Student: This site looks like a chemical puzzle. The target shows a greasy surface, with L8, L18, I30, L31 and P32, but charged E10, K27, D70 and R74 sit around it, and a strand from H4 to T7 has backbone to pair with. How does a binder satisfy all of that at once? The target is an AlpA family phage regulatory protein from Chromobacterium violaceum, and the binder is a nanobody.

Target sequence: MPPHVITLPETGYIRQPLLVGEAKSGKPGILPFSVSTLWRRVRAGTFPAPIKLSDRVTAWKAEDIREWLDSQNRAA

Starting nanobody: DVQLVESGGGLVQPGGSLRLSCAASESIFSTDIFAWYRQGPGEQRELVAVIPTEEYLIYADSVKGRFTISRDNAKNMVYLLMSNLRPEDTAVYYCNRILGGPWGQGTQVTVSS

Predicted structure:
Amino acid sequence: MPPHVITLPETGYIRQPLLVGEAKSGKPGILPFSVSTLWRRVRAGTFPAPIKLSDRVTAWKAEDIREWLDSQNRAA
Amino acid sequence: DVQLVESGGGLVQPGGSLRLSCAASESIFSTDIFAWYRQGPGEQRELVAVIPTEEYLIYADSVKGRFTISRDNAKNMVYLLMSNLRPEDTAVYYCNRILGGPWGQGTQVTVSS
Repeated sequence: MPPHVITLPETGYIRQPLLVGEAKSGKPGILPFSVSTLWRRVRAGTFPAPIKLSDRVTAWKAEDIREWLDSQNRAA
Repeated sequence: DVQLVESGGGLVQPGGSLRLSCAASESIFSTDIFAWYRQGPGEQRELVAVIPTEEYLIYADSVKGRFTISRDNAKNMVYLLMSNLRPEDTAVYYCNRILGGPWGQGTQVTVSS
């Protein structure tokens, strides 16, 4: 089966489905945790807070996601 | 913790190709999400490619169409096939699990005439 190829923006904004996937379609995200885990971590301050691009559009800065990922893989 | 060792880097001319390998110290599971990162001179480490499953491949915009990430769970290997290399691809390349353990030493890729 040919793979599905998805682009991760290096700049700009990342929406929730790219982070944690979509249950209805079975598409995975780049992070190994659920939607509920994502928001729990946002509330706890252990994951970057999103910004509102409009009243109905919430997204994360791509830079914040890359910095967060880098910080999670610490030196031993 | 899984230890990861990158290899396959080198000096290559623009337009050339390299295949990077990432060897895991123990069995990798199909549920592990692996990624390749790179860090250029004076730059922050950036995410290049992610492989959540064999069927879903995620690439940074700058490498899409030129780089291919793959995995062979039976051999405990993750790969990055780089084609049509450019000087701006010069970096130390790192492999890691998403939310994984410590960074390895990486493998240097230098694209220069």

Tutor: Two cautions first. The structures are models, and every outcome comes from comparing the interface scores a structure predictor gives them; nothing here is measured. Also, numbering simply runs along each chain, so it isn't a standard antibody scheme.

In the starting model, the nanobody's CDR2 lies along the target strand. E55, L57 and Y59 pair backbone to backbone with it, while P52, Y56 and I58 offer side chains to P28, K27, I6, L8 and their neighbours. In CDR3, I98 and L99 cover L31, P32, F33, W68 and L69, and P102 touches A76.

Student: Round 1 is R97S, in CDR3. What does the nanobody's R97 do, and how does serine fare?

Tutor: R97S scores far below the starting design. The contacts don't explain why: R97 only grazes the target's N73, and with S97 the model no longer places the nanobody dependably. A long, charged side chain becomes a short, neutral one, but what the arginine contributes stays unclear.

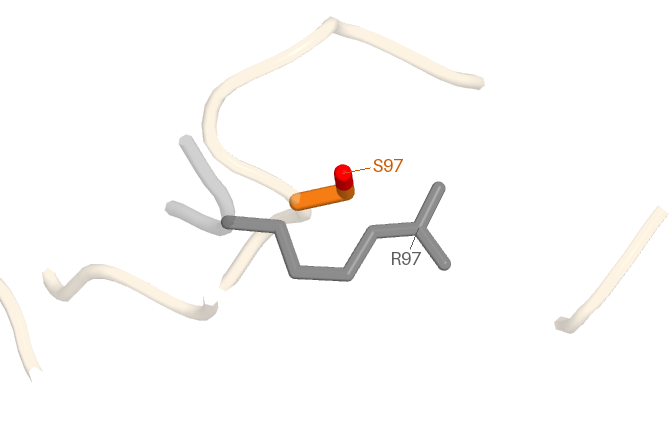
Close-up of R97S, with the old side chain gray and the new one orange; target residues would be blue, but none is close enough to be drawn. Each close-up shows one of several predicted models, with close polar atoms joined by dashes; the text counts only contacts that most of the models share.

Student: Round 2 combines I33V, Y59D and P102A, still on the starting design. What changes?

Tutor: The trio scores level with the starting design, which stays the working design. V33 keeps P32 but loses L31. D59 gives up Y59's packing on V5 and gains a hydrogen bond to T7, while its backbone pairing with I6 and L8 survives. A102 touches R74 instead of A76. Perhaps the kept backbone pairing softens the swap at 59, though the trio can't show what each substitution does alone.

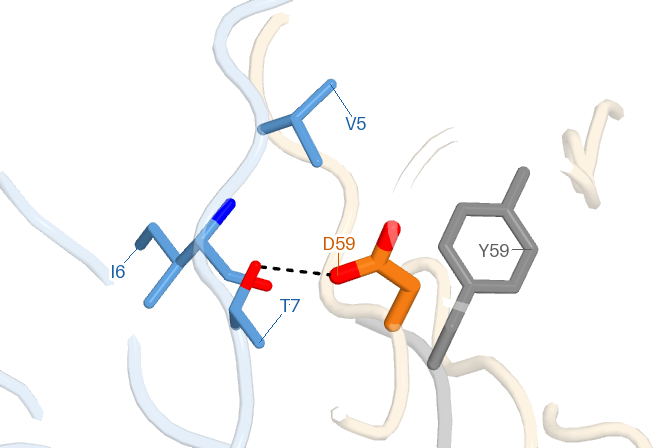
Close-up of Y59D with the target's V5, I6 and T7.

Student: Round 3 takes R97S together with G100T and P102S. The nanobody's G100 starts with a backbone hydrogen bond to N73, and P102 packs on A76. How does the set do?

Tutor: It scores far below the working design, and no reliable pose comes out. R97S alone already does as badly, so it could account for the whole drop. G100T and P102S can't be judged from this set.

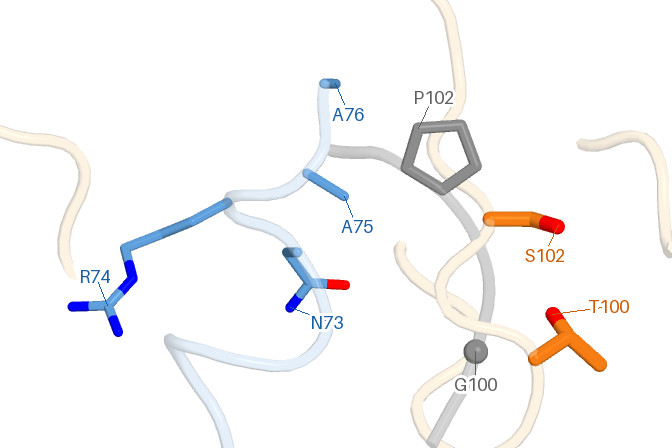
Close-up of P102S and G100T with the target's N73, R74, A75 and A76.

Student: Round 4 is Y56S, in CDR2. Y56 packs on the target's H4, K27 and P28. What happens with serine there?

Tutor: Y56S falls far below the working design, and the predicted placement becomes untrustworthy. The likely reason is size: serine has no aromatic ring to spread over those three residues.

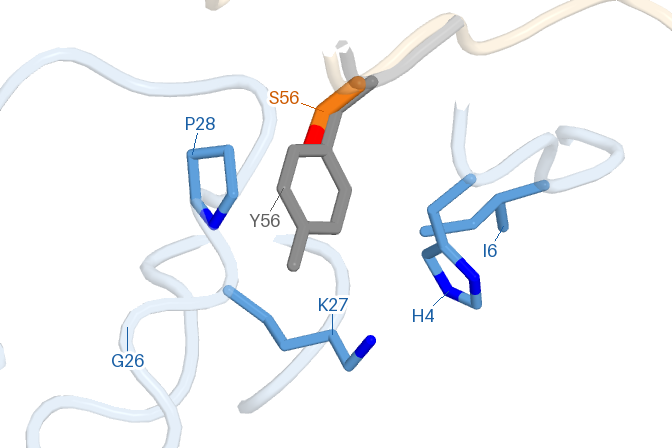
Close-up of Y56S with the target's H4, G26, K27 and P28 among the residues drawn.

Student: Round 5 tries Y56E. Glutamate is longer than serine, and its negative charge would face the target's positive K27. Does that matter?

Tutor: It doesn't rescue the position: Y56E also scores far below the working design, again without a trustworthy pose. Charge attraction to K27 apparently can't replace the ring, which also covers H4 and P28.

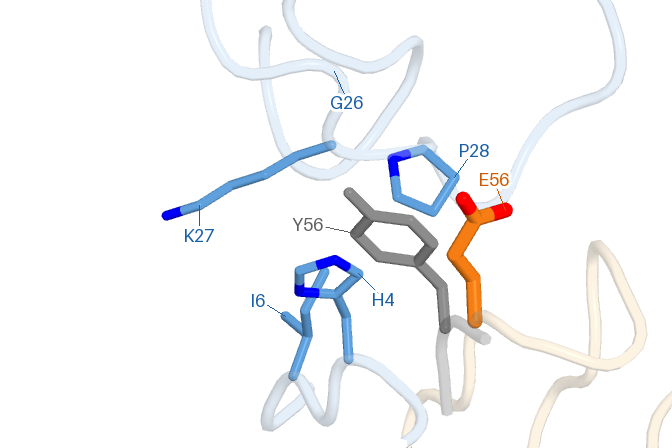
Close-up of Y56E with the target's H4, G26, K27 and P28 among the residues drawn.

Student: Round 6 is P52T, also in CDR2. P52 rests against the target's P28. How does threonine compare?

Tutor: P52T scores far below the working design, and the model loses its grip on the pose. Threonine carries a polar hydroxyl where proline is nonpolar, which may suit P28 less well. That is a modest change for so large a drop, so the explanation is only partial.

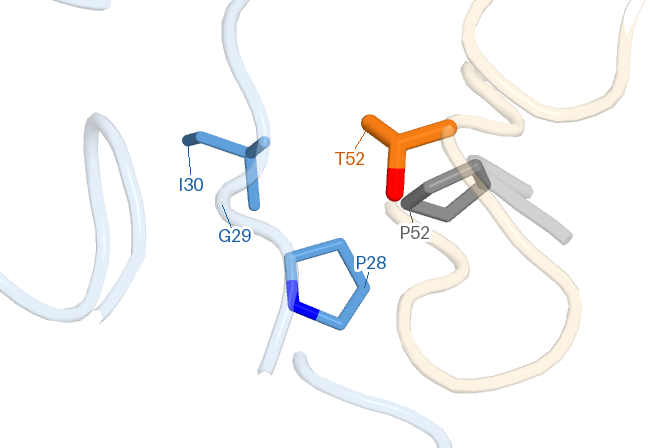
Close-up of P52T with the target's P28, G29 and I30.

Student: Round 7 brings V50I, N96L and G101L together. V50 packs on the target's I30, while N96 and G101 only brush the N73 area. What do the three do?

Tutor: Together they score above the working design, so all three are carried forward. I50 keeps I30, L96 now packs on N73, and L101 still hardly meets it. Elsewhere, the nanobody's I33 gains I30 and T53 gains P28, while I58 loses L18 and I30. More nonpolar surface may help, but the set doesn't say which substitution earns the gain.

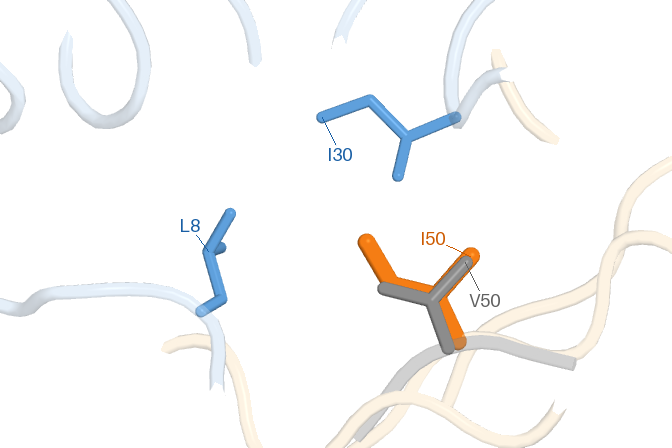
Close-up of V50I with the target's L8 and I30.

Student: Round 8 is L57E. L57 packs on the target's P3, and its backbone pairs with H4 and I6. What does glutamate do?

Tutor: L57E scores far below the working design, with no dependable pose. Backbone pairing doesn't require a particular side chain, so the likelier trouble is a charged group replacing a greasy one beside P3.

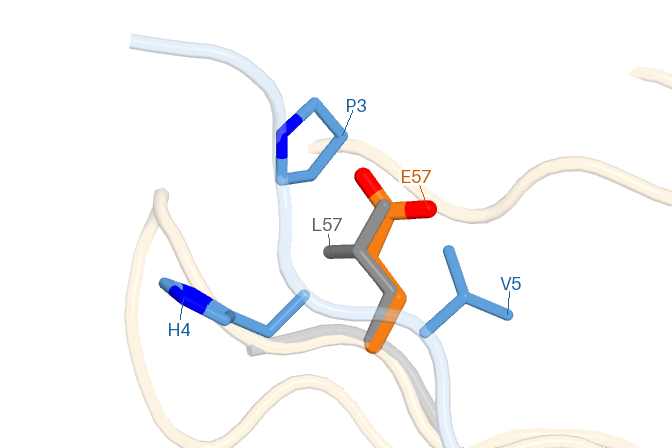
Close-up of L57E with the target's P3, H4 and V5.

Student: Round 9 is I58F. In the working design, I58 touches the target's I6 and L8. How does phenylalanine do?

Tutor: I58F scores far above the working design and becomes part of it. F58 packs on I6, L18 and I30, and the neighbouring I50 picks up L8. A larger, aromatic side chain probably fills this greasy pocket better than isoleucine does.

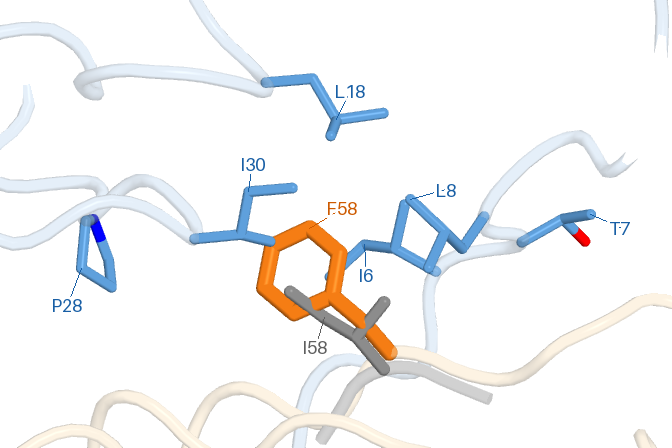
Close-up of I58F with the target's I6, L8, L18 and I30 among the residues drawn.

Student: Round 10 is L101G, which puts glycine back at a position changed in round 7. What is the effect?

Tutor: L101G scores above the working design, so G101 is carried forward. L101 hardly met N73, and G101 has no steady contact at all, so little is lost. A greasy side chain without a real partner may simply be a burden here.

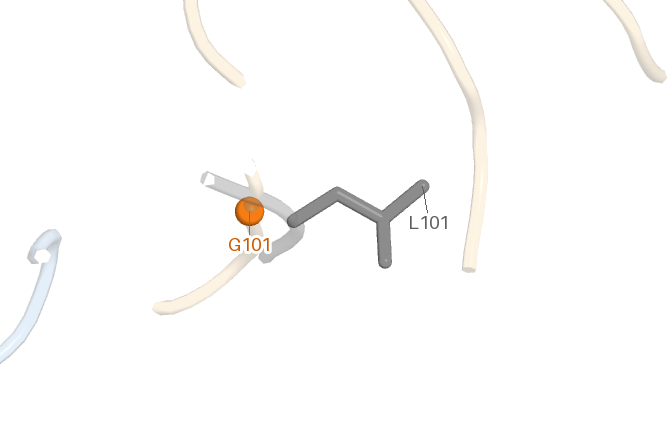
Close-up of L101G; no target residue is close enough to be drawn.

Student: Round 11 is P102R. P102 now just grazes the target's A75, and an arginine would come near R74, which is also positive. Which way does it go?

Tutor: P102R scores above the working design and is kept. R102 does sit near the like-charged R74, but it also packs on R74 and A76 and hydrogen-bonds to the backbone of A75. Its length probably lets it make contacts that proline can't. Nearby, the nanobody's D1 gains a salt bridge with R74.

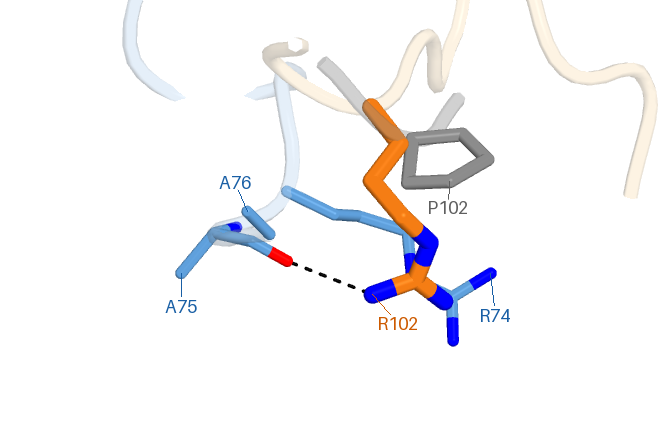
Close-up of P102R with the target's R74, A75 and A76.

Student: Round 12 is R102D. Aspartate would swap the like charge for an opposite one beside R74. Does the score follow?

Tutor: No, R102D scores below the working design, so R102 stays. D102 only skims R74 and A76, and the salt bridge from D1 to R74 disappears too. Reach seems to count for more than matching charge, since aspartate is much shorter.

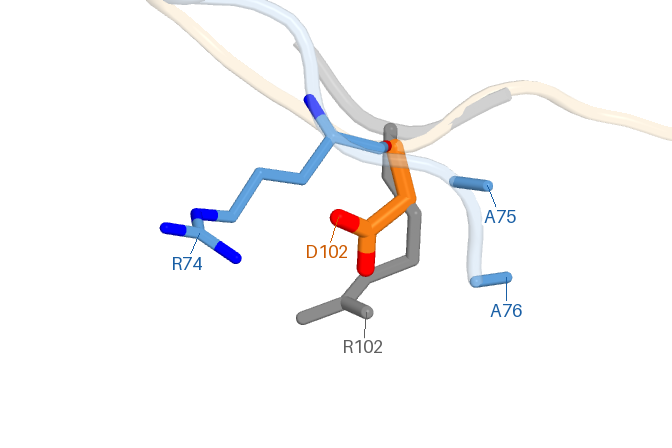
Close-up of R102D with the target's R74, A75 and A76.

Student: Round 13 joins P52E, Y56A and F58R, three CDR2 positions that all pack on the target. How does the set fare?

Tutor: It scores far below the working design, and no pose can be relied on. Two charges and a small alanine replace three nonpolar or aromatic contacts, which plausibly strips the surface of its greasy cover. The share of each substitution is unknown.

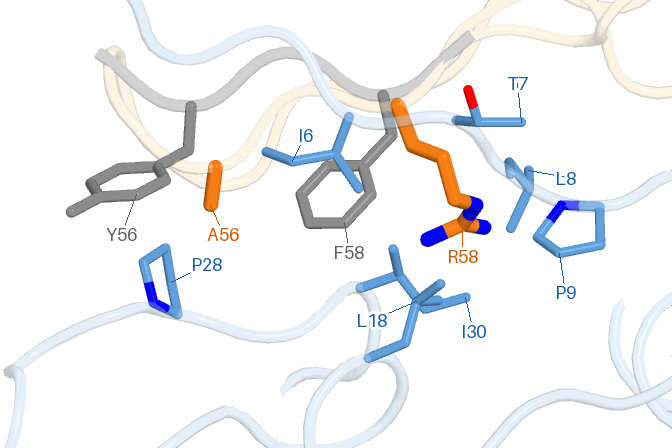
Close-up of F58R and Y56A, laid onto the earlier design's pose, with the target's I6, L8, L18 and I30 among the residues drawn.

Student: Round 14 is F58L, which keeps the position greasy but removes the ring. Is that enough?

Tutor: It isn't: F58L scores far below the working design. Oddly, L58 still packs on I6, L18 and I30, so the contact list alone doesn't explain the size of the drop. Loss of the aromatic ring is the likeliest reason. Hydrogen bonds from the nanobody's D61 to E10 and from R102 to A75 also vanish.

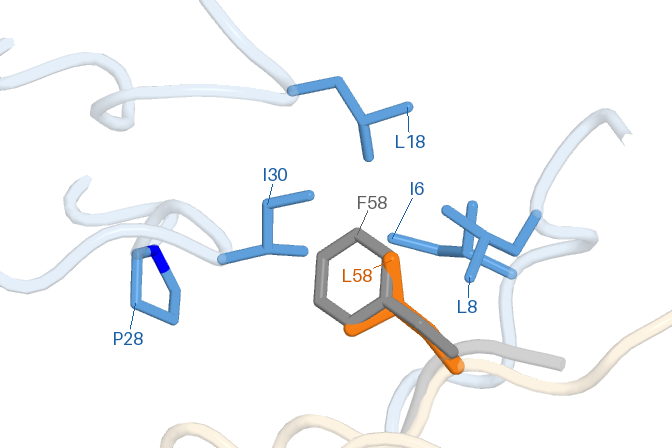
Close-up of F58L with the target's I6, L8, L18 and I30 among the residues drawn.

Student: Round 15 is F58I, returning the starting residue to the present background. What does the model say?

Tutor: F58I scores far below the working design. I58 packs on I6 and L8 but misses L18 and I30, and I50 lets go of L8. This mirrors round 9, and again the smaller side chain without a ring seems to fill the pocket less well.

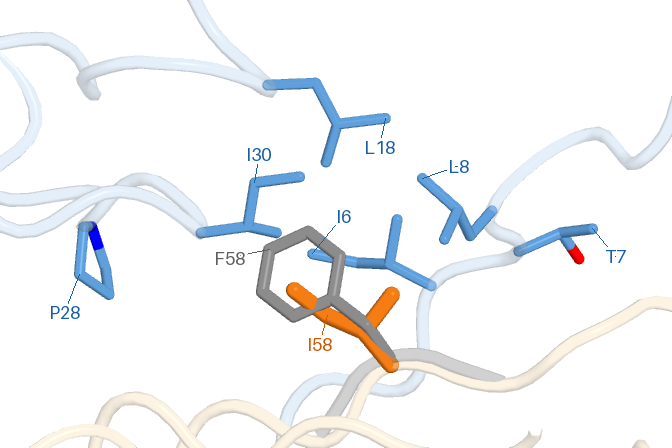
Close-up of F58I with the target's I6, L8, L18 and I30 among the residues drawn.

Student: Round 16 combines F58I with E55D and R102P. Where does that land?

Tutor: Far below the working design. F58I alone does as badly, so it may be enough to explain the result. D55 keeps the backbone pairing with H4, and P102 keeps A76 but loses the other contacts of R102. Neither effect can be separated out.

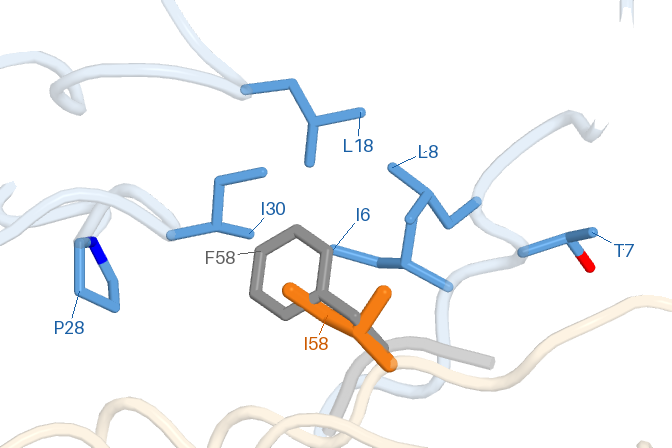
Close-up of F58I, from the set with E55D and R102P, with the target's I6, L8, L18 and I30 among the residues drawn.

Student: Round 17 is I50V, undoing one of the round 7 substitutions. Does the extra carbon of isoleucine matter?

Tutor: I50V scores level with the working design, so I50 stays without a clear advantage. V50 loses L8 but keeps I30, and that shared contact may be what counts.

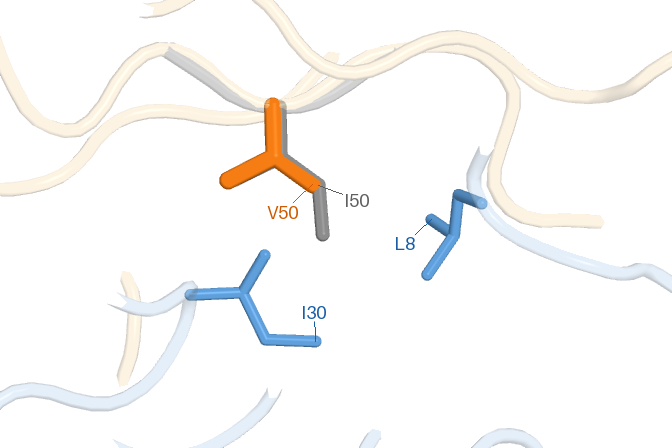
Close-up of I50V with the target's L8 and I30.

Student: So which design comes out on top?

Tutor: The one holding V50I, N96L, I58F and P102R, with glycine at 101 as at the start. It scores far above the starting design, and its interface is modelled with confidence, though whether it really binds is unknown.

Best design: DVQLVESGGGLVQPGGSLRLSCAASESIFSTDIFAWYRQGPGEQRELVAIIPTEEYLFYADSVKGRFTISRDNAKNMVYLLMSNLRPEDTAVYYCLRILGGRWGQGTQVTVSS

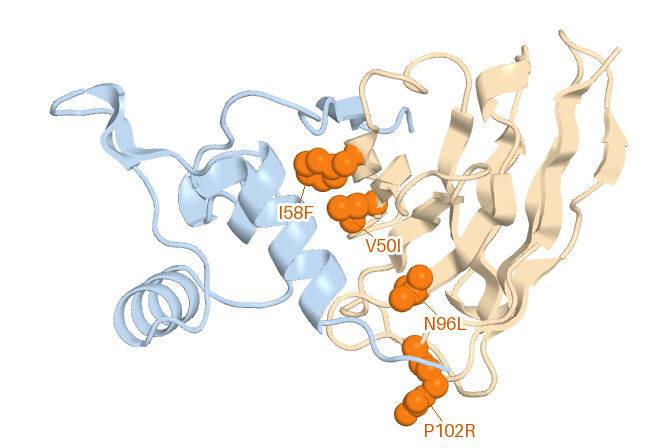
The whole final complex, with the target pale blue, the binder pale orange, and the side chains that differ from the start as orange spheres.

Student: What does this target want from a binder, then?

Tutor: The predictions favor a greasy, well-filled CDR2 lying along the target's strand. Position 58 wants phenylalanine against I6, L18 and I30; leucine and isoleucine both fall far short. Position 56 wants tyrosine over H4, K27 and P28, and neither serine nor glutamate replaces it. Proline suits 52, beside P28, and leucine suits 57, beside P3, where a charge is best avoided. Position 50 accepts valine or isoleucine about equally.

In CDR3, position 102 favors a long arginine that reaches R74, A75 and A76, over proline or a short acid. R97 is best left alone, although its contacts don't say why. Glycine beats leucine at 101, where a greasy side chain finds no partner. Leucine at 96 comes with a winning set, but its own worth is untested, as is that of the separate changes at 33, 55, 59 and 100.